Scientist: What is the target?

Colleague: A BrnT family toxin from Oceanipulchritudo coccoides, possibly just one domain of it. The site combines its N-terminal stretch, a helical surface and neighbouring strands and loops.

Scientist: The target sequence is: MPPQFSFDPAKSASNQAKHGIDFEEVQVLWSGRLTKTQLSYPLEPRSMVVGRINQKFWSAIITQRHEEIRIISVRRSRKNEIRTWRQHHESGRDPNH

The starting antibody Fv is: VH: QVQLVQSGAEVKKPGSSVKVSCKASGGSSSKNLFSWVRQAPGQGLEWMGWIFAKFGVANYAQKFQGRVIITADESSNTAYMELNSLKSEDTAVYYCAKRGNHRDDGRGNHLSLILGIWGQGTMVTVSS VL: DIVLTQTPLSLPVSLGDQASISCRSSQSLLNSNGVSSLHWYLQKPGQSPKLLIYKASKRNSGVPDRFSGSGSGTDFTLKISRVEAEDLGVYFCSQDLNIKYVTFGAGTKLELK

In silico complex, binder last:
């Protein structure tokens, strides 16, 4: 089953105003290569998903319940988050593949 | 109010490529996402892919993966579909389409591909 | 892939008849909000397709109220309460449950007897 998305529309609109991307637009990250990191967050489990759209990296904070991904916030990725993504997807490749 | 105007009909030889343009005018679509759909003579509709012009992110139907390139120029509100290695079975009308101005019902959900606005179509004929 | 099966493929009618067209999906089209991601298009002869009904039952702007959509999950119906000449053409159902791909039914041709 492909993932289903949900989000608060008011938070999506404020995220667009603040960061230049809304929660419908950010879903294109799931069309590409992603790094998912579980976050230590009190009271509820959260994950950070990092992905690349064109030349820009975005970090989405999500929670997941069953097959549903709830998008909580999105911002531009920090340098260490980009480095982790590159390490996972670009380094360690065998040049003979 | 939004209109999609496509480039004119083309006649191509097998093995060549075609690039069809689709210009959006009249301004304010809710998202700048273009889809491409084709229809062979007497046949049904076949989705080829979409592009999110704001981000330059394209996605393709598996059947066309490797032969189709969908691009966009956000500054001119124009999408392009290029189909390579043409065969006679690629003879079809090629449509571009966009989301209309309809909105989700106040509930956040997946990115919608509901095609509310369609171009006039571009006939591409592939023959020797 | 999600397969949409339309029946009938051809539907001969007289003007003024009620018409009913079925679309059956190989998988549930319900999203996480309980909304079915199933849409209906009409292509009149020589024209581009036009959106009639979206999300199973919502009429697009300018669509007459003689068109209605119903159904949920896997089984969907488009009804025309009184067929007019302008309603003739090919009707397609379509799904967009997943952002990665769209599929169409094969179409139902509504034509005069």
């Amino acid at each position: 089953m492909p993932p289903q998305f949900s989000f608060d529309p008011a938070k999506s609109a404020s995220n667009q105003a603040k960061h230049g991307i809304d929660f419908e637009e950010v879903q294109v990250l799931w069309s590409g290569r992603l790094t998912k990191t579980q976050l230590s967050y009190p009271l509820e489990p959260r994950s950070m998903v990092v992905g690349r759209i064109n030349q820009k990296f975005w970090s989405a904070i999500i929670t997941q319940r069953h097959e549903e991904i709830r998008i909580i916030s999105v911002r531009r990725s920090r340098k260490n988050e980009i480095r982790t993504w590159r390490q996972h997807h670009e380094s360690g490749r065998d040049p003979n593949h | 109010q939004v209109q999609l105007v496509q480039s004119g009909a083309e006649v191509k030889k097998p093995g060549s490529s075609v690039k069809v343009s689709c210009k959006a005018s009249g301004g304010s679509s809710s998202k700048n996402l273009f889809s491409w759909v084709r229809q062979a003579p007497g046949q049904g509709l076949e989705w080829m892919g979409w592009i999110f012009a704001k981000f330059g992110v394209a996605n393709y139907a598996q059947k066309f993966q490797g032969r189709v390139i969908i691009t966009a120029d956000e500054s001119s509100n124009t999408a392009y579909m290029e189909l390579n290695s043409l065969k006679s079975e690629d003879t079809a009308v090629y449509y571009c389409a966009k989301r209309g101005n309809h909105r989700d019902d106040g509930r956040g959900n997946h990115l919608s591909l509901i095609l509310g606005i369609w171009g006039q179509g571009t006939m591409v004929t592939v023959s020797s | 892939d999600i397969v949409l099966t339309q029946t009938p493929l051809s539907l001969p009618v007289s003007l003024g008849d009620q018409a009913s067209i079925s679309c059956r999906s190989s998988q549930s089209l319900l999203n996480s909000n309980g909304v079915s991601s199933l849409h209906w298009y009409l292509q009149k002869p020589g024209q581009s397709p036009k959106l009639l009904i979206y999300k199973a039952s919502k009429r697009n702007s300018g669509v007459p109220d003689r068109f209605s959509g119903s159904g949920s999950g896997t089984d969907f119906t488009l009804k025309i309460s009184r067929v007019e000449a302008e309603d003739l053409g090919v009707y397609f159902c379509s799904q967009d449950l997943n952002i990665k791909y769209v599929t169409f039914g094969a179409g139902t041709k509504l034509e005069l007897k």

Colleague: Numbering runs sequentially along each chain. Binder residues carry VH or VL, and bare ones are the target's. Every structure and binding outcome here is computed, not measured.

Initially, VH K31, VH K54 and VH R99 form salt bridges with the acidic cluster of D22, E24 and E25. CDR-H2 covers I21, V28 and I53, CDR-H3 hydrogen-bonds to Q27, and VL meets the N-terminal stretch.

Scientist: Frankly, is VH K31->R/VH G108->M/VL S32->R bad news for binding?

Colleague: Yes, predicted binding suffers. VH K31 in CDR-H1 paired with D22 and E24, VH G108 grazed the N-terminal stretch, and VL S32 hydrogen-bonded to the F5 backbone. All three grow, so crowding is possible, but the variant has no reliable docking position to inspect.

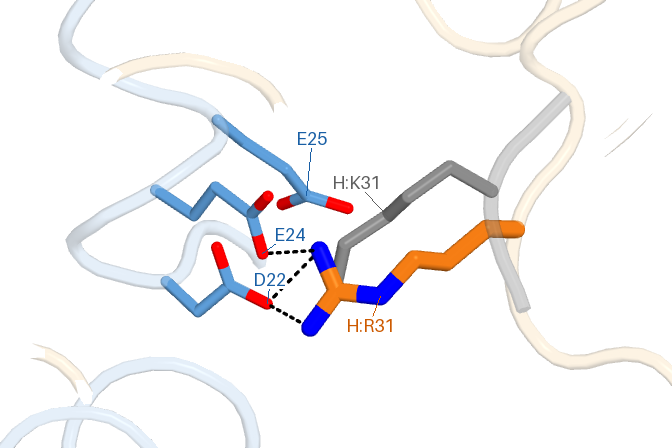
VH K31->R near D22, E24 and E25, with the old side chain gray, the new one orange and target residues blue. These views use one predicted model apiece and draw its polar contacts as dashes; the text follows the consensus of the predictions, so the two can differ.

Scientist: Can VH F55->K/VH L111->Y/VL N31->Y out-bind the incumbent?

Colleague: No, it is predicted to fall far short. VH F55 in CDR-H2 lay against I21, E25 and I53, VH L111 in CDR-H3 met E24 and Q27, and VL N31 brushed Q4. The new arrangement is uncertain, though lysine seems a poor substitute for a ring covering two isoleucines.

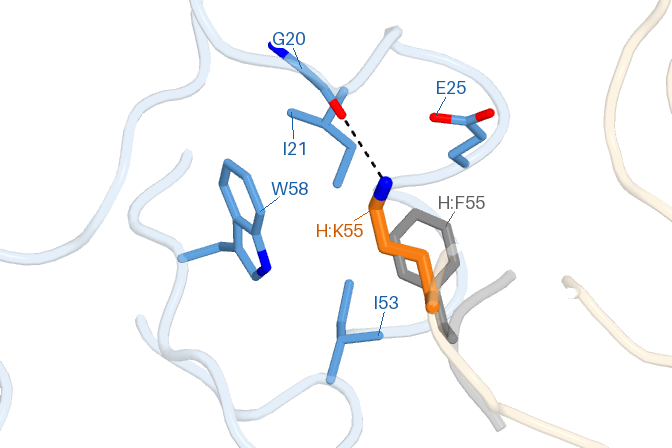
VH F55->K with G20, I21, E25, I53 and W58.

Scientist: Give me a call on VH G56->D/VH V57->H/VL L97->F: keep, cut or indifferent?

Colleague: Keep; predicted binding improves, making this the incumbent. VH H57 retains valine's contact with V28, reaches I53 and hydrogen-bonds to S31. VL F97 in CDR-L3 newly rests on P2, while VH D56 only skims N54. VH W50, VH L111 and VL K100 also gain contacts, so broader coverage probably helps.

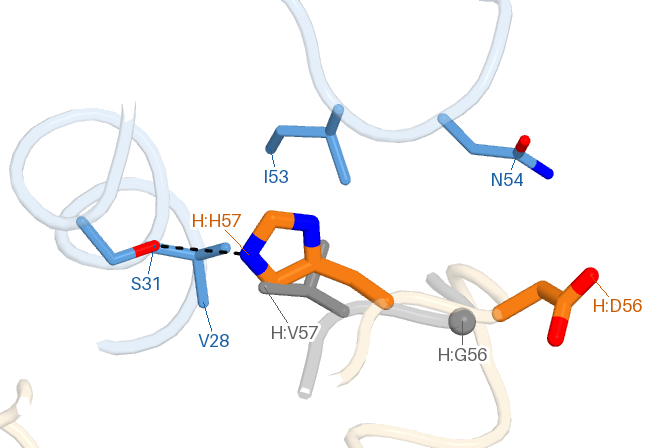
VH V57->H and VH G56->D with V28, S31, I53 and N54.

Scientist: Where does VH A53->L/VH N109->R/VL N98->S stand against the incumbent?

Colleague: Ahead in predicted binding, so it takes over. The edited positions explain little: VH L53 stays off the target, VH R109 keeps the main-chain bond to Q27, and VL S98 still touches P2. The benefit may be indirect, since VH H57 now hydrogen-bonds to the N54 backbone, and VH H110 to Q4 and the F5 backbone.

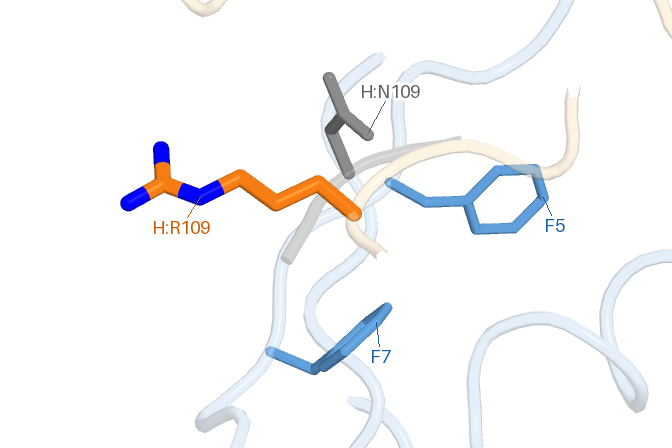
VH N109->R with F5 and F7.

Scientist: Is binding impaired by VH F52->S/VL S32->T/VL S98->R?

Colleague: Yes, severely, in the prediction. Serine cannot cover E25 and V28 as the VH F52 ring did. VL T32 touches Q4 but loses its hydrogen bond there and its E68 contact, and VL R98 leaves P2. The bond from VH H110 to F5 also goes, so blame may be shared.

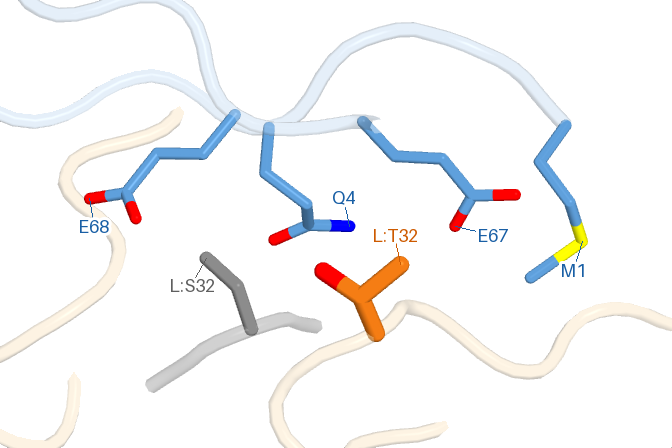
VL S32->T with M1, Q4, E67 and E68.

Scientist: Does VH G100->L/VH N101->D/VH H110->Q spell trouble for binding?

Colleague: No, predicted binding rises, and these CDR-H3 edits carry forward. The contacts don't explain it. The first two positions have no lasting target contact before or after, and VH Q110 stays against F5 without histidine's hydrogen bonds. A change in loop shape is only a guess.

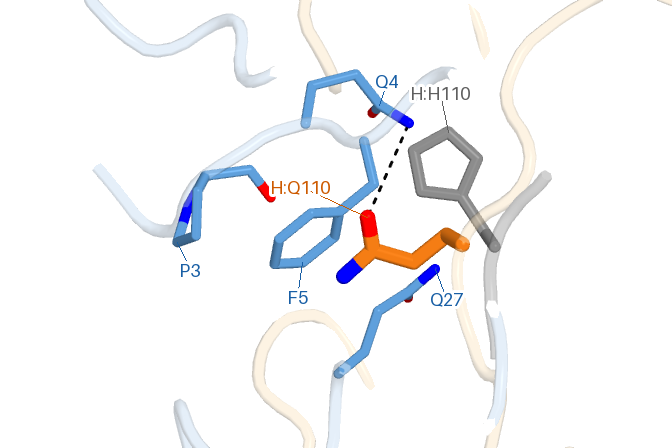
VH H110->Q with P3, Q4, F5 and Q27.

Scientist: Can VH D56->E/VH D104->Y/VL N33->F beat the incumbent?

Colleague: No, it is predicted to tie, so the incumbent stays. VL F33 in CDR-L1 gains contact with Q4, F5 and E68, where asparagine had none. VH E56 still just brushes N54, and VH Y104 stays clear. The added contact brings no net benefit.

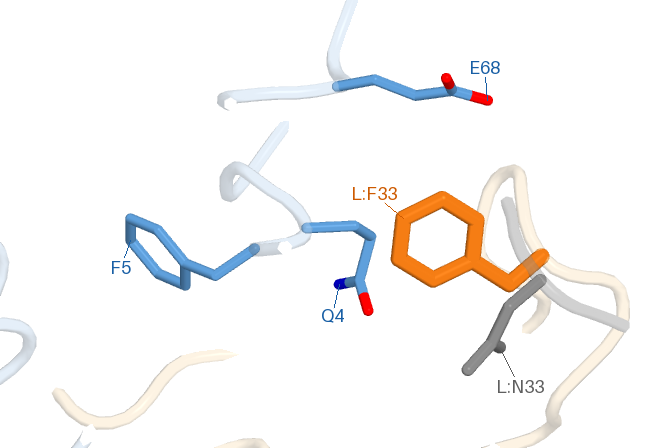
VL N33->F with Q4, F5 and E68.

Scientist: Your call on VH D104->R/VH R109->K/VL N31->V?

Colleague: Indifferent; modelled binding is about flat, and nothing is adopted. VH K109 keeps the Q27 bond and adds packing and a hydrogen bond at F7. VL V31 touches Q4 as asparagine did. VH R104 remains away from the target, which may be why the charge reversal is tolerated.

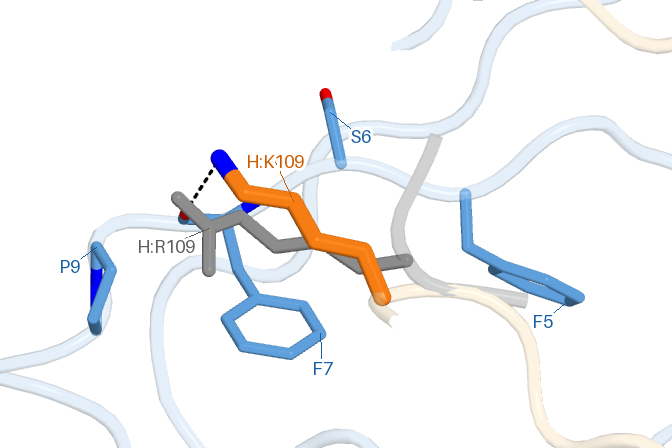
VH R109->K with F5, S6, F7 and P9.

Scientist: Where does VH R109->S/VL N33->G/VL I99->P place?

Colleague: Behind the incumbent in predicted binding. VH S109 settles against F5 and F7 and still bonds to Q27, while VL G33 touches nothing. VL P99 trades isoleucine's V28 contact for P2, VH L111 stops packing against Q27, and VH D104 approaches the like-charged E24. Lost helix coverage and repulsion may outweigh the gains.

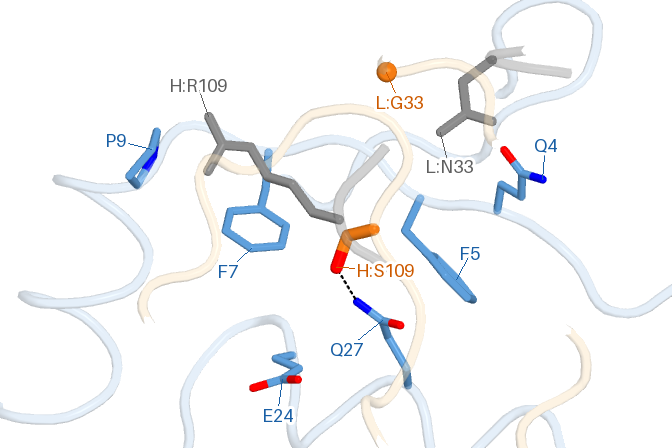
VH R109->S and VL N33->G with Q4, F5, F7, P9, E24 and Q27.

Scientist: Is binding weakened by VH H57->T/VH N59->F/VL N33->R?

Colleague: Yes, the prediction is weaker. VH T57 gives up histidine's packing on V28 and I53 and its bond to N54. VH F59 now covers V28 and S31, and VL R33 gains an F5 hydrogen bond and an E68 salt bridge. Those additions apparently fail to compensate.

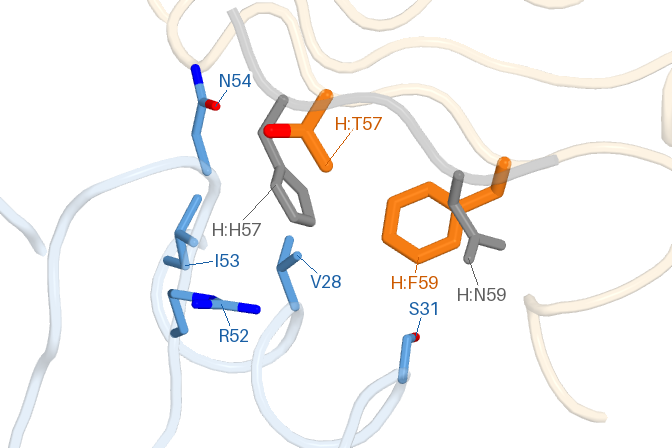
VH H57->T and VH N59->F with V28, S31, R52, I53 and N54.

Scientist: Is VH F52->Y/VH K54->A/VH F55->H bad news?

Colleague: Yes, predicted binding suffers badly. VH Y52 and VH H55 preserve the old rings' packing, and the histidine hydrogen-bonds to E25. But VH A54 loses lysine's salt bridge with E25 and its bonds to Q16 and the G20 backbone. That network is the leading suspect, though more polar rings may cost something too.

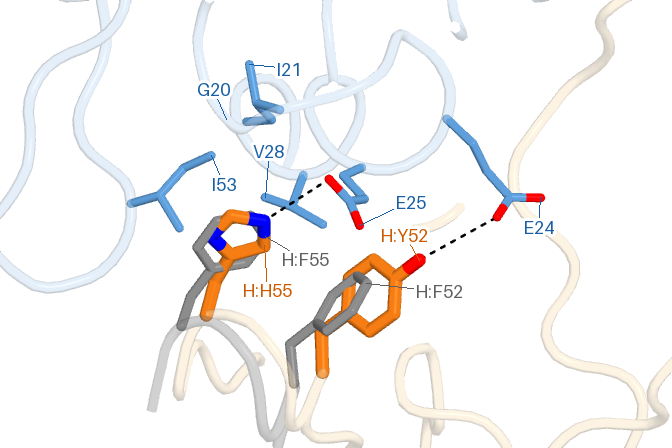
VH F55->H and VH F52->Y with G20, I21, E24, E25, V28 and I53.

Scientist: Can VH F52->I/VH R99->T/VH L111->F out-bind the incumbent?

Colleague: No, it roughly ties in the prediction and is set aside. VH I52 holds V28 but leaves E25, and VH T99 loses the E24 salt bridge. VH F111 keeps its Q27 contacts while shifting from E24 to V28. The salt bridge looks dispensable here, perhaps offset by new CDR-H3 contacts with F7 and E24.

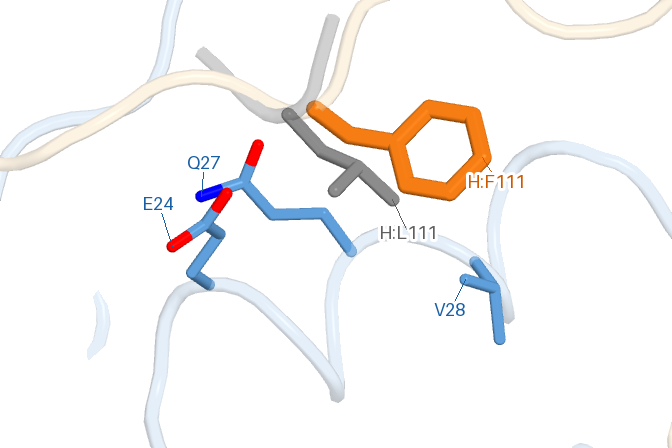
VH L111->F with E24, Q27 and V28.

Scientist: Keep, cut or indifferent on VH N59->L/VH L111->I/VL K100->S?

Colleague: Cut; predicted binding worsens. VH I111 reproduces leucine's contacts and VH L59 sits closer on S31, but the short VL S100 no longer reaches S31. VH H57 also loses its N54 bond and VL I99 leaves V28, suggesting a looser fit overall.

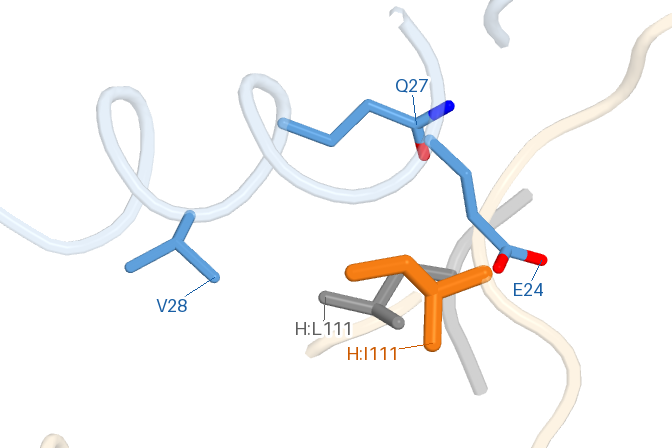
VH L111->I with E24, Q27 and V28.

Scientist: How does VH K31->Y/VH K54->S/VH R109->H compare with the incumbent?

Colleague: Far behind in predicted binding. VH Y31 merely grazes D22, losing both salt bridges and the E25 contact. VH S54 retains just one hydrogen bond, to E25, from lysine's network, while VH H109 keeps the Q27 bond. Removing two positive charges beside an acidic cluster plausibly hurts.

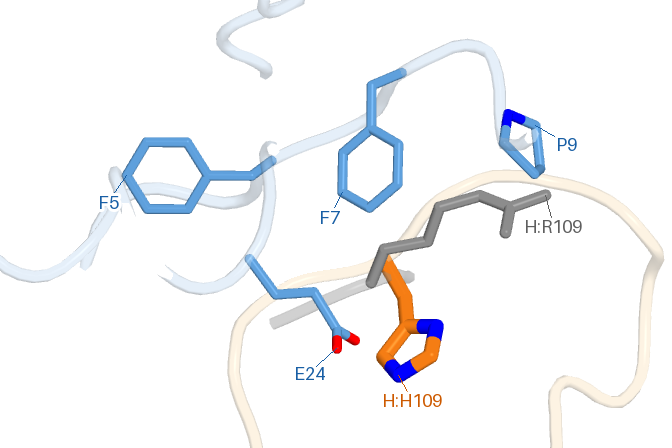
VH R109->H with F5, F7, P9 and E24.

Scientist: Is binding impaired by VH F55->R/VH L111->P/VL F97->Y?

Colleague: Yes, heavily, as modelled. VH R55 pairs with E25 and bonds to G20, but leaves I21, and VH K54 loses its own G20 bond. VH P111, lacking a backbone NH, abandons E24 and Q27 for F5, and VH R109 releases Q27 too. VL Y97 stays on P2, so the VH edits are likelier causes.

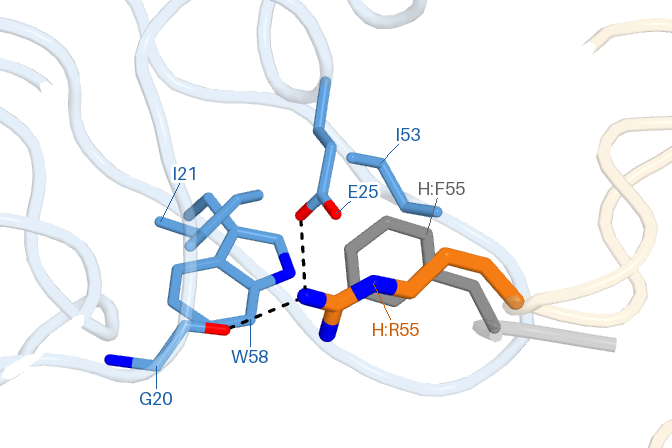
VH F55->R with G20, I21, E25, I53 and W58.

Scientist: Frankly, is VH K31->I/VH R109->K/VL N31->S bad for binding?

Colleague: No, predicted binding rises, and this becomes the incumbent. VH I31 gives up the D22 and E24 salt bridges but packs against E24 and E25, presumably along their nonpolar stems. VH K109 and VL S31 keep the Q27 and Q4 contacts, while VH L111 gains V28 as VH H57 leaves it. Snug packing may matter more than exposed ion pairs, though no edit is isolated.

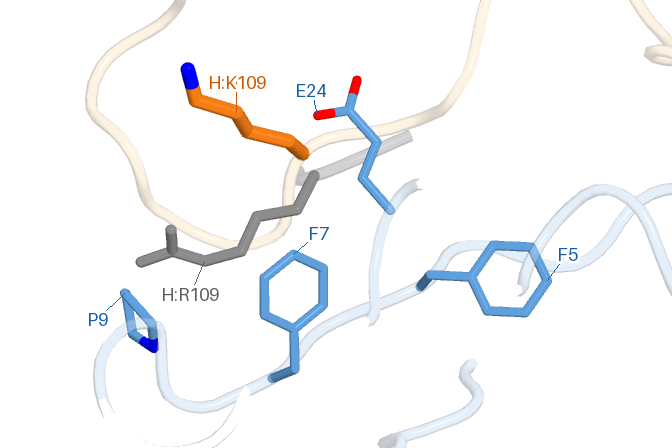
VH R109->K with F5, F7, P9 and E24.

Scientist: Can VH L33->I/VH K109->R/VL K100->R beat the incumbent?

Colleague: No, a tie is predicted, so the incumbent stands. VH I33 stays off the target, VH R109 adds E24 contact while keeping Q27, and VL R100 rests on S31 as lysine did. These conservative swaps change little.

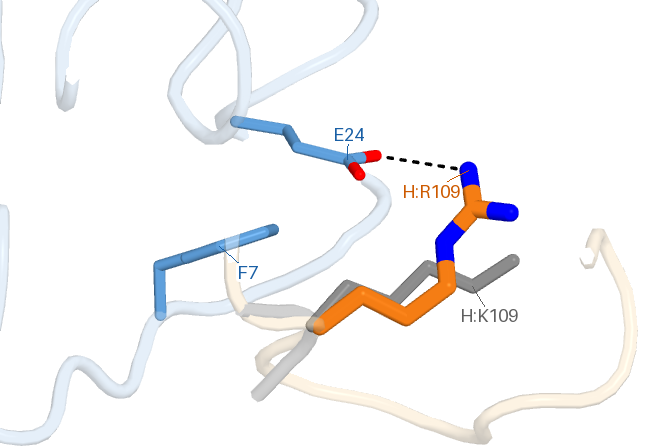
VH K109->R with F7 and E24.

Scientist: Which design is best overall?

Colleague: The one that gained VH I31, with a confidently modelled interface and far better predicted binding than the start. It carries VH K31->I/A53->L/G56->D/V57->H/G100->L/N101->D/N109->K/H110->Q and VL N31->S/L97->F/N98->S.

Its sequence is: VH: QVQLVQSGAEVKKPGSSVKVSCKASGGSSSINLFSWVRQAPGQGLEWMGWIFLKFDHANYAQKFQGRVIITADESSNTAYMELNSLKSEDTAVYYCAKRLDHRDDGRGKQLSLILGIWGQGTMVTVSS VL: DIVLTQTPLSLPVSLGDQASISCRSSQSLLSSNGVSSLHWYLQKPGQSPKLLIYKASKRNSGVPDRFSGSGSGTDFTLKISRVEAEDLGVYFCSQDFSIKYVTFGAGTKLELK

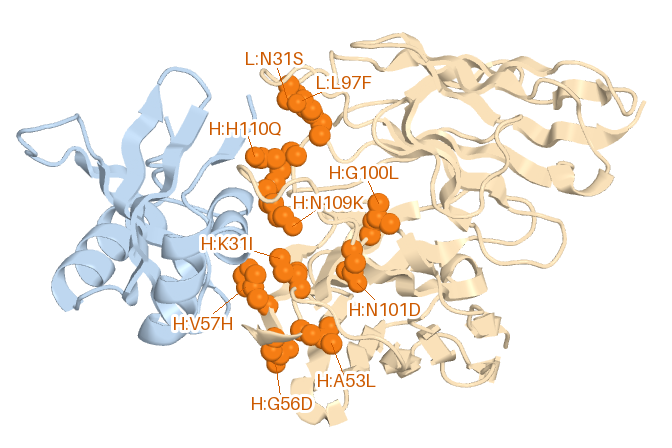
The final complex, target pale blue and binder pale orange, with side chains that differ from the start as orange spheres.

Scientist: So what does this target want from a binder?

Colleague: Allowing that edits always come in groups, the predictions favor a CDR-H2 core: a long, positive VH K54 for E25, Q16 and G20, a nonpolar ring at VH 55 over I21 and I53, a hydrophobe at VH 52 on V28, and VH H57 bridging I53 and N54.

In CDR-H3 they favor main-chain bonds to Q27 from VH 109 and VH 111, with lysine or arginine at the first and leucine, or perhaps phenylalanine, at the second. Around the edge, VH I31 packs against the glutamates, VH Q110 meets F5, VL F97 covers P2, and a long side chain at VL 100 reaches S31.

They argue against shortening VH K54, making VH 52 or VH 55 polar, or putting proline at VH 111. Extra salt bridges or N-terminal contacts are not expected to make up for a disturbed core.